Target, a Rhodobacterales protein containing a pilus assembly N-terminal domain: MRYIAHIGLSLCLSLPVGADQVQDNLMIPIIESEGSLVQLEHAASTVFVADPNIASLQVVSNKTVFVLAHMVGKTTLYALDENDDIILQKEIVVHKSLQHLQQQLREQSGS

Starting nanobody: QVQLQESGGGLVQAGGSLRLSCAASGSTSGIIAMGWYRQAPGKQRELVAAIISKSFTEYANSVKGRFTISRDNAANTVYLQMNSLKPEDTAVYYCNVMRRVAILEIDDYWGQGTQVTVSS

Backbone model:
């Protein structure tokens, strides 16, 4: 049961149930410079990220947002309803890509 | 259209306390979050504490148990009580207000920043 995009493609067809994660996932892992679609169970009137340096949003609809990761770190995605009650609160965790790290190691070792 | 006035910064010895205030004025209807961020020299601005929605509070792990955020809704003012200050708390502290201006549209407002310096 995984929700990391770099997990092998063979698992995405075997996801059992629920939207993009059956999981009671408390976090959204995203590789730096990539994005993730987040579905809301209820329509939101407000969506935002606590630290915009780490991630930003593009609003797709009142039930779907696209999270774009900018910088390695952690922040929180909030969605509020029309009464300003919190209807979603998930941690966004941005990681470095494996390919980027491998390139840095090659550069440090010289040639 | 929202103006923020910060106060309460300064120089303090390690272990000391400071209280920051930020008063919001102007078009203050629709405020959905108020909080404090800080930026130390050579570092990115980071969240310190925020009040989200009606009363939900979020804190950076490094300040939990030492800092307390609170809000006076009638005065549109947010406070940060900073206790047990450490040299690593040295930074410029910025007030932030997020205001819903339309369905799914938010404006951010930032204060000018107030310096907090904690000497060892």
């Amino acid at each position: 049961m995984r929700y990391i995009a770099h997990i092998g493609l063979s698992l995405c067809l075997s996801l059992p149930v629920g939207a993009d994660q059956v999981q009671d996932n408390l976090m959204i892992p995203i590789i730096e410079s990539e994005g993730s679609l987040v579905q809301l169970e209820h329509a939101a009137s407000t969506v935002f990220v606590a630290d915009p340096n780490i991630a930003s949003l593009q609003v797709v609809s009142n039930k779907t947002v696209f999270v774009l990761a900018h910088m390695v770190g952690k922040t929180t995605l909030y969605a509020l309803d029309e009464n300003d009650d919190i209807i979603l609160q998930k941690e966004i965790v941005v990681h470095k890509s494996l390919q980027h790290l491998q390139q840095q190691l090659r550069e440090q070792s010289g040639s | 259209q929202v103006q923020l006035q910060e106060s309460g910064g300064g120089l303090v010895q390690a272990g000391g306390s400071l209280r920051l205030s930020c008063a919001a004025s102007g078009s203050t209807s629709g405020i959905i979050a108020m909080g404090w961020y800080r930026q130390a020299p050579g570092k990115q601005r980071e969240l310190v504490a925020a009040i989200i929605s009606k009363s939900f509070t979020e804190y950076a792990n490094s300040v939990k148990g030492r800092f307390t955020i609170s809000r006076d809704n009638a005065a549109n003012t947010v406070y940060l009580q900073m206790n047990s200050l450490k040299p690593e708390d040295t930074a410029v502290y910025y007030c932030n207000v997020m205001r819903r201006v339309a369905i799914l549209e938010i404006d951010d407002y930032w204060g000018q920043g107030t310096q907090v310096t904690v000497s060892s």

The site is a set of target strands carrying Thr46, Phe48, Tyr78 and Leu80, bordered by a loop with Asp84, Asp85 and Ile86. Numbering is sequential along each chain, with no antibody scheme. All structures and binding effects here are computed estimates, not measurements. Each step mutates the best design so far, the baseline.

Step 1 combines I32N, S53H, E58A and I106Q. The binder's Ile32 and Ile106 cover target Thr46 and Phe48, Ser53 hydrogen-bonds to the Asp84 backbone, and Glu58 bonds to Thr76 and Tyr78. The variant is expected to bind far worse and is dropped. No reliable pose emerges, perhaps because hydrophobic cover and polar anchors are lost together.

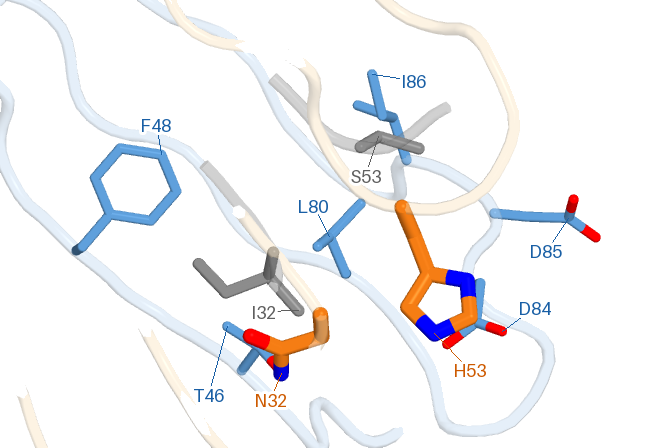
S53H and I32N near target Phe48, Leu80 and Asp84, with old side chains gray, new ones orange and target residues blue. Throughout, dashed lines are the polar contacts of just the one model drawn; only those that persist from model to model count as bonds in the text.

Step 2 is E105Y, at a CDR3 position with no lasting target contact. The prediction is no gain, no loss, so the baseline stands. The tyrosine finds no steady partner either.

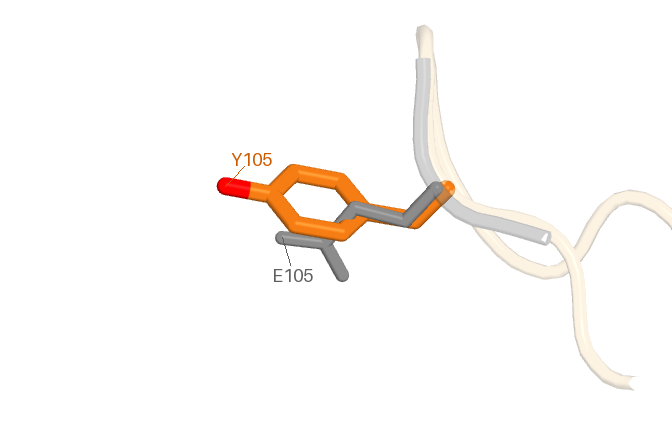
E105Y, with no target residue close enough to draw.

Step 3, R100P, replaces a CDR3 arginine that bonds to target Thr46 and forms a salt bridge with Asp84. It is predicted to reduce affinity sharply and is discarded. The binder has no dependable placement. Proline removes the charge and restricts the backbone, and either could be responsible.

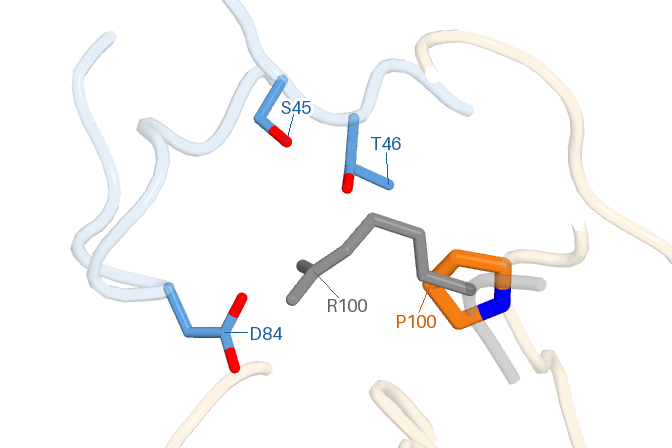
R100P beside target Ser45, Thr46 and Asp84.

Step 4 is L104F. This CDR3 leucine lies along target Ala44 through Val47, touches Val59 and Asn62, and pairs backbones with Ser45. Modelled affinity rises, making this the baseline. Phenylalanine keeps those contacts and probably fills the space better, although the binder's Arg100 loses its bond to Thr46.

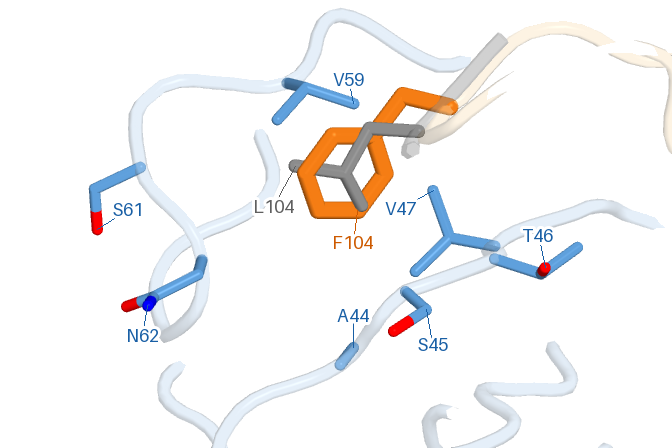
L104F among target Ser45, Val47, Val59 and Asn62.

Step 5, M98R, changes a CDR3 methionine resting on target Phe48. It is predicted to stabilize the complex and is carried forward. Arginine still meets the ring and adds hydrogen bonds to the Val49 and Ala50 backbone. Its long stem and polar tip seem to suit an aromatic surface next to exposed backbone.

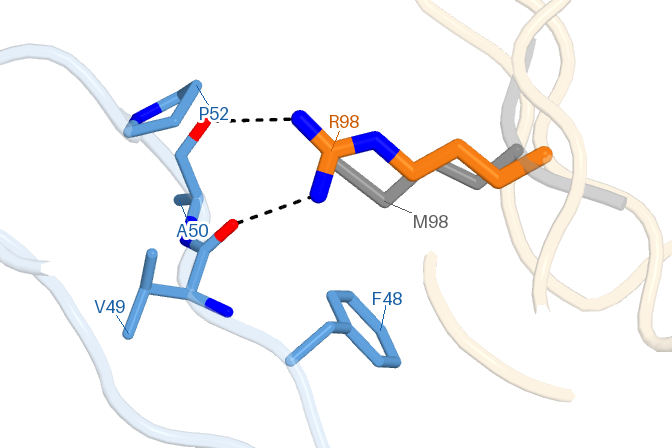
M98R near target Phe48, Val49 and Ala50.

Step 6 brings F56N, R100K, E105Y and I106P. In CDR2, Phe56 touches target Tyr78, Ile86 and Gln89. In CDR3, Arg100 pairs with Asp84, Glu105 is unengaged, and Ile106 covers Thr46 and Phe48. This is predicted to be a better binder, and all four stay.

Asn56 retains only the Ile86 contact, while Lys100 and Pro106 keep their predecessors' partners. Tyr105 now leans on Val59 and bonds to its backbone. Phe104 gains a backbone bond with Val47 but loses packing against Ala44 through Thr46. Since E105Y alone was neutral earlier, its new neighbors may be repositioning the loop, though no single mutation can take credit.

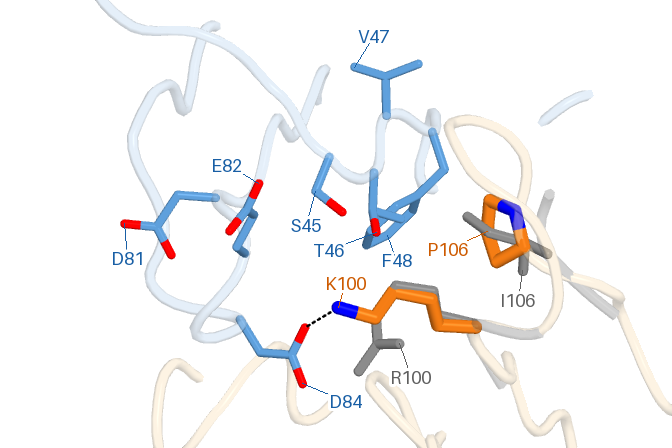
I106P and R100K near target Thr46, Phe48 and Asp84.

Step 7 is T28I, at a CDR1 residue with no consistent hold on the target. The mutant is expected to bind about the same and is not adopted. Isoleucine is equally unengaged.

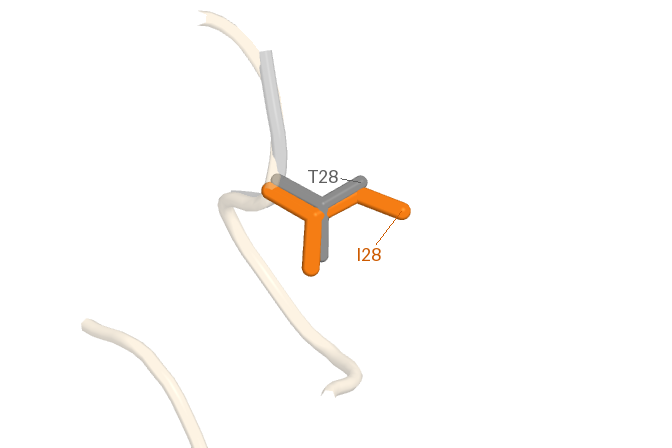
T28I, with no target residue within drawing range.

Step 8 tries I32L, A33I and I52F. In CDR1, Ile32 now meets target Phe48, Leu80 and Asp84, and Ala33 grazes Phe48. Ile52 in CDR2 touches Phe48, Tyr78 and Ile86. This variant is modelled as binding worse, so it goes.

Ile33 reaches Phe48, but Leu32 keeps only Leu80, and Phe52 trades Tyr78 for Leu80. The binder's Ser53 loses both Asp84 and Ile86. Despite some new contacts elsewhere, the reshaped hydrophobic cluster may be unseating CDR2.

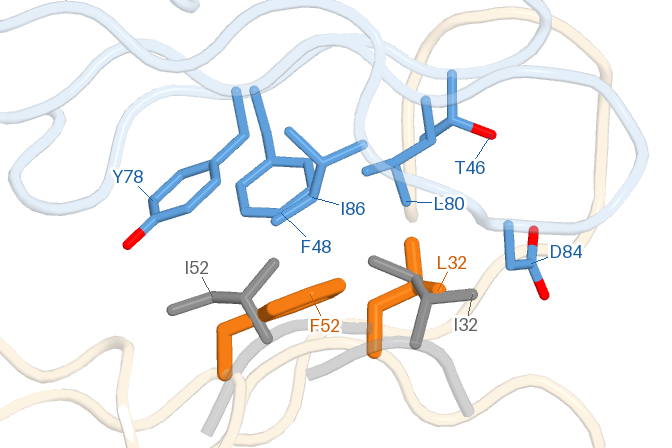
I52F and I32L around target Phe48, Tyr78, Leu80 and Ile86.

Step 9 combines I52K, S53R, F104Y and Y105L. Ile52 sits in that cluster, Ser53 holds the target's Asp84 backbone, Phe104 pairs backbones with Ser45 and Val47, and Tyr105 holds Val59. Affinity is predicted to drop steeply, and the baseline stays. No convincing complex forms. Burying lysine among hydrophobic residues is one suspect, but it isn't tested alone.

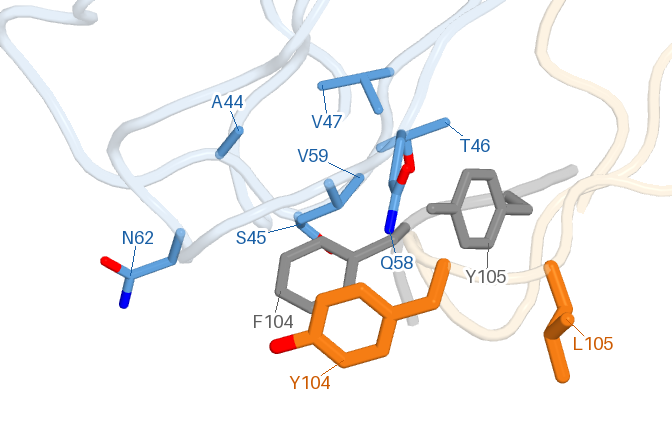
F104Y and Y105L overlaid on the baseline's pose, near target Ser45, Val47, Val59 and Asn62.

Step 10 makes E58M, F104Y, Y105N and P106E. Glu58 bonds to target Thr76 and Tyr78, while residues 104 to 106 run along Ser45 through Phe48 and reach Val59. Computed affinity falls a long way, and none is kept.

Tyr104 adds bonds to the Ala44 and Asn62 backbone. However, Met58 offers only nonpolar contact, Asn105 lets go of Val59, and Glu106 merely skims the strand. Those losses probably outweigh the additions.

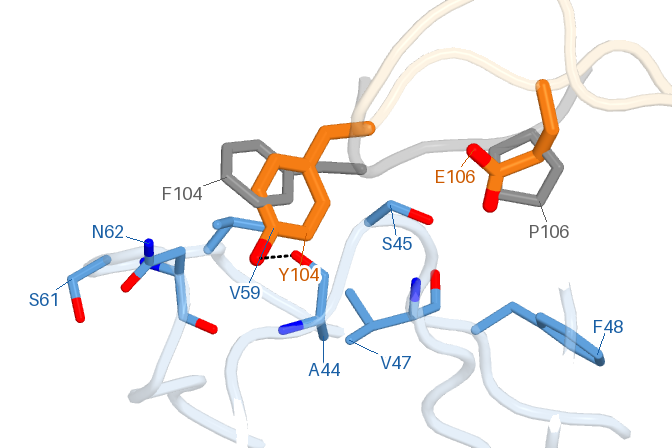
F104Y and P106E near target Ala44, Val47, Phe48 and Asn62.

Step 11 is A33S, where the binder's alanine just brushes target Phe48. Predicted stability is essentially unchanged, so alanine stays. Serine makes no steady contact, and there was presumably little to lose.

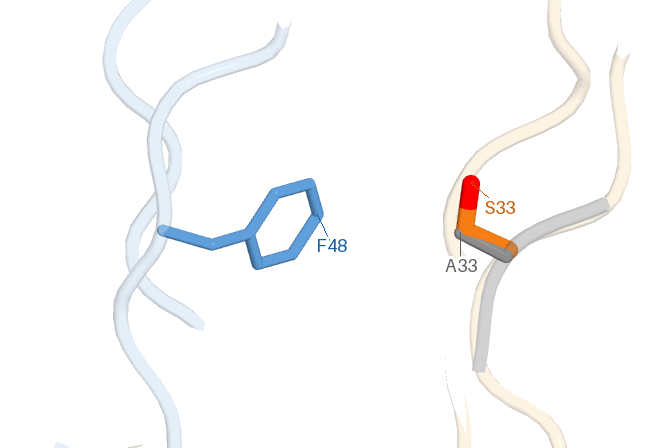
A33S next to target Phe48.

Step 12, N56H, replaces the CDR2 asparagine touching target Ile86. It is expected to be on par with the baseline and is set aside. Histidine keeps Ile86 and both touches and hydrogen-bonds to Tyr78 and Gln89. The contacts don't explain why that brings no gain.

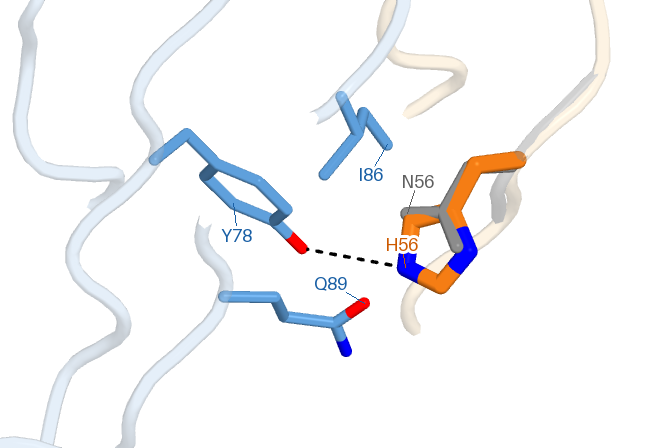
N56H beside target Tyr78, Ile86 and Gln89.

Step 13 introduces A33Y, V101T and D108V. Ala33 has its glancing contact with target Phe48, and neither CDR3 residue has a steady partner. This variant is predicted to bind better and becomes the baseline.

Tyr33 settles against Phe48 as the binder's Ile52 leaves it, while Thr101 and Val108 remain unengaged. Asn56 gains a bond to Gln89, and Phe104 loses its backbone bond to Ser45. The ring contact is the simplest explanation, though indirect CDR3 effects remain possible.

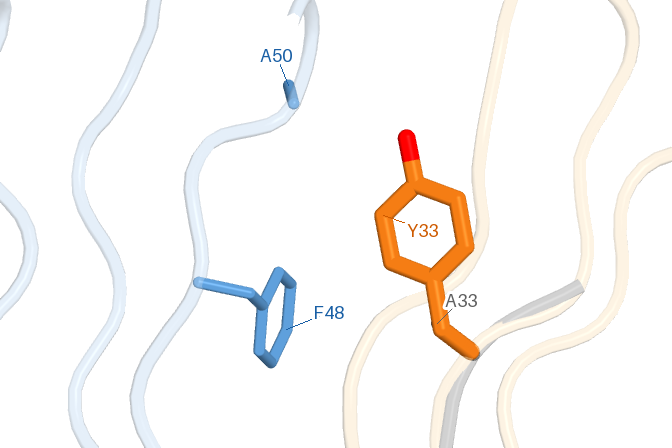
A33Y near target Phe48 and Ala50.

Step 14 is S53T, at the CDR2 serine that bonds to the target's Asp84 backbone and touches Ile86. The forecast is neither gain nor loss, so serine remains. Threonine keeps both contacts, suggesting that either small hydroxyl side chain will do.

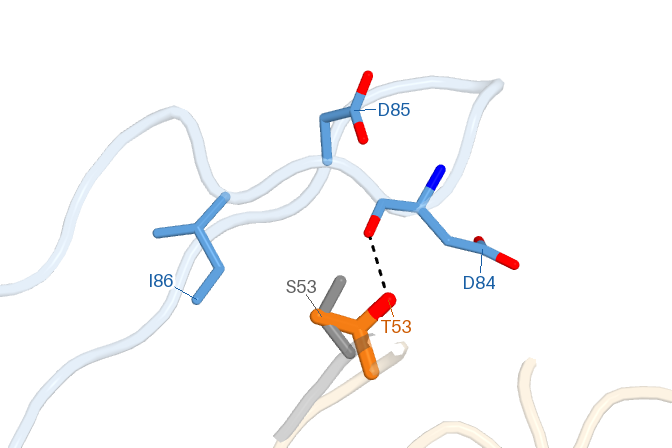
S53T beside target Asp84, Asp85 and Ile86.

Step 15, Y33E, replaces the binder's tyrosine lying against target Phe48. It is predicted to reduce affinity and is dropped. Glutamate hardly reaches the ring, and a negative charge is probably a poor neighbor for that nonpolar surface.

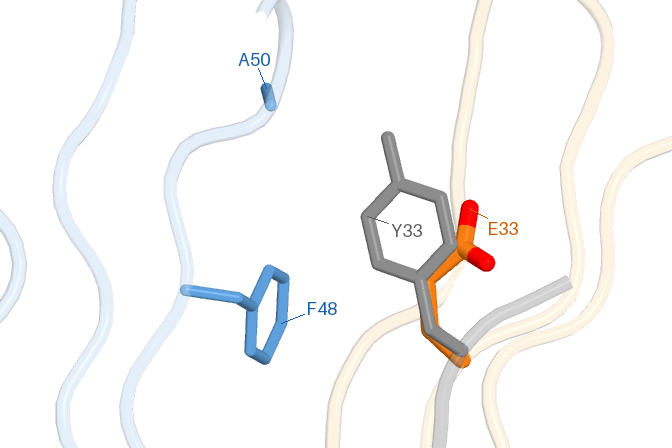
Y33E near target Phe48 and Ala50.

Step 16 tries Y33L at the same contact with Phe48. Modelled affinity stays about where it was, and tyrosine is retained. Leucine also covers Phe48, and the binder's Ile52 returns to it while losing Ile86. Hydrophobic bulk therefore seems sufficient at position 33, without an aromatic ring.

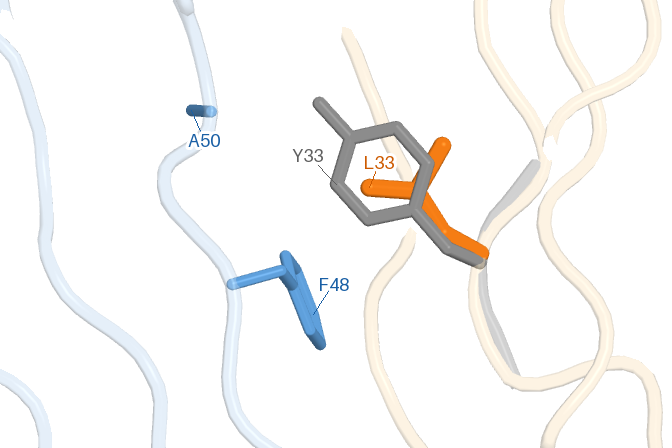
Y33L near target Phe48 and Ala50.

The best design is the one from step 13, predicted to bind far better than the start, with a confidently modelled interface. It carries A33Y, F56N, M98R, R100K, V101T, L104F, E105Y, I106P and D108V.

Final sequence: QVQLQESGGGLVQAGGSLRLSCAASGSTSGIIYMGWYRQAPGKQRELVAAIISKSNTEYANSVKGRFTISRDNAANTVYLQMNSLKPEDTAVYYCNVRRKTAIFYPDVYWGQGTQVTVSS

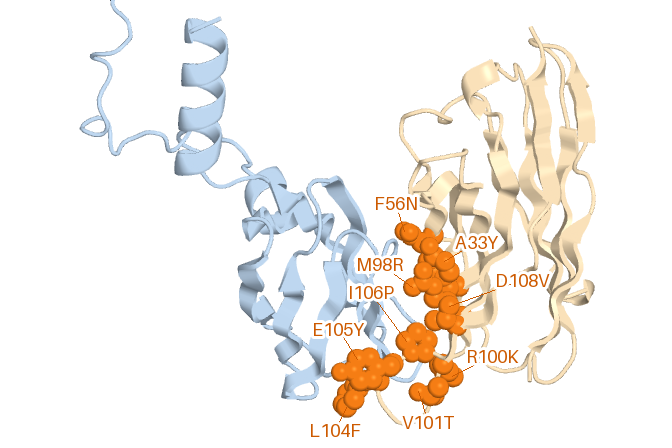
The final complex, with the target pale blue, the binder pale orange and the mutated side chains as orange spheres.

So what does this target want? The predictions favor surrounding its Phe48 with nonpolar surface from the binder's Ile32, Tyr or Leu at 33, Pro106 and the stem of Arg98, whose tip bonds to the neighboring target backbone. They also favor Phe104 and Tyr105 by target Val47 and Val59, combining aromatic bulk with backbone hydrogen bonds.

Toward the target's acidic loop, the favored design has a positive residue at 100 for Asp84, Ser or Thr at 53, and Lys54 (never varied) for Asp85. Ile52 covers Tyr78 and Ile86, Glu58 bonds to Thr76 and Tyr78, and position 56 accepts Asn or His.

The predictions argue against glutamate at 33 and proline at 100. On weaker evidence from combined mutations, they also discourage disturbing Ile32 and Ile52, removing Glu58, or putting polar side chains at 106.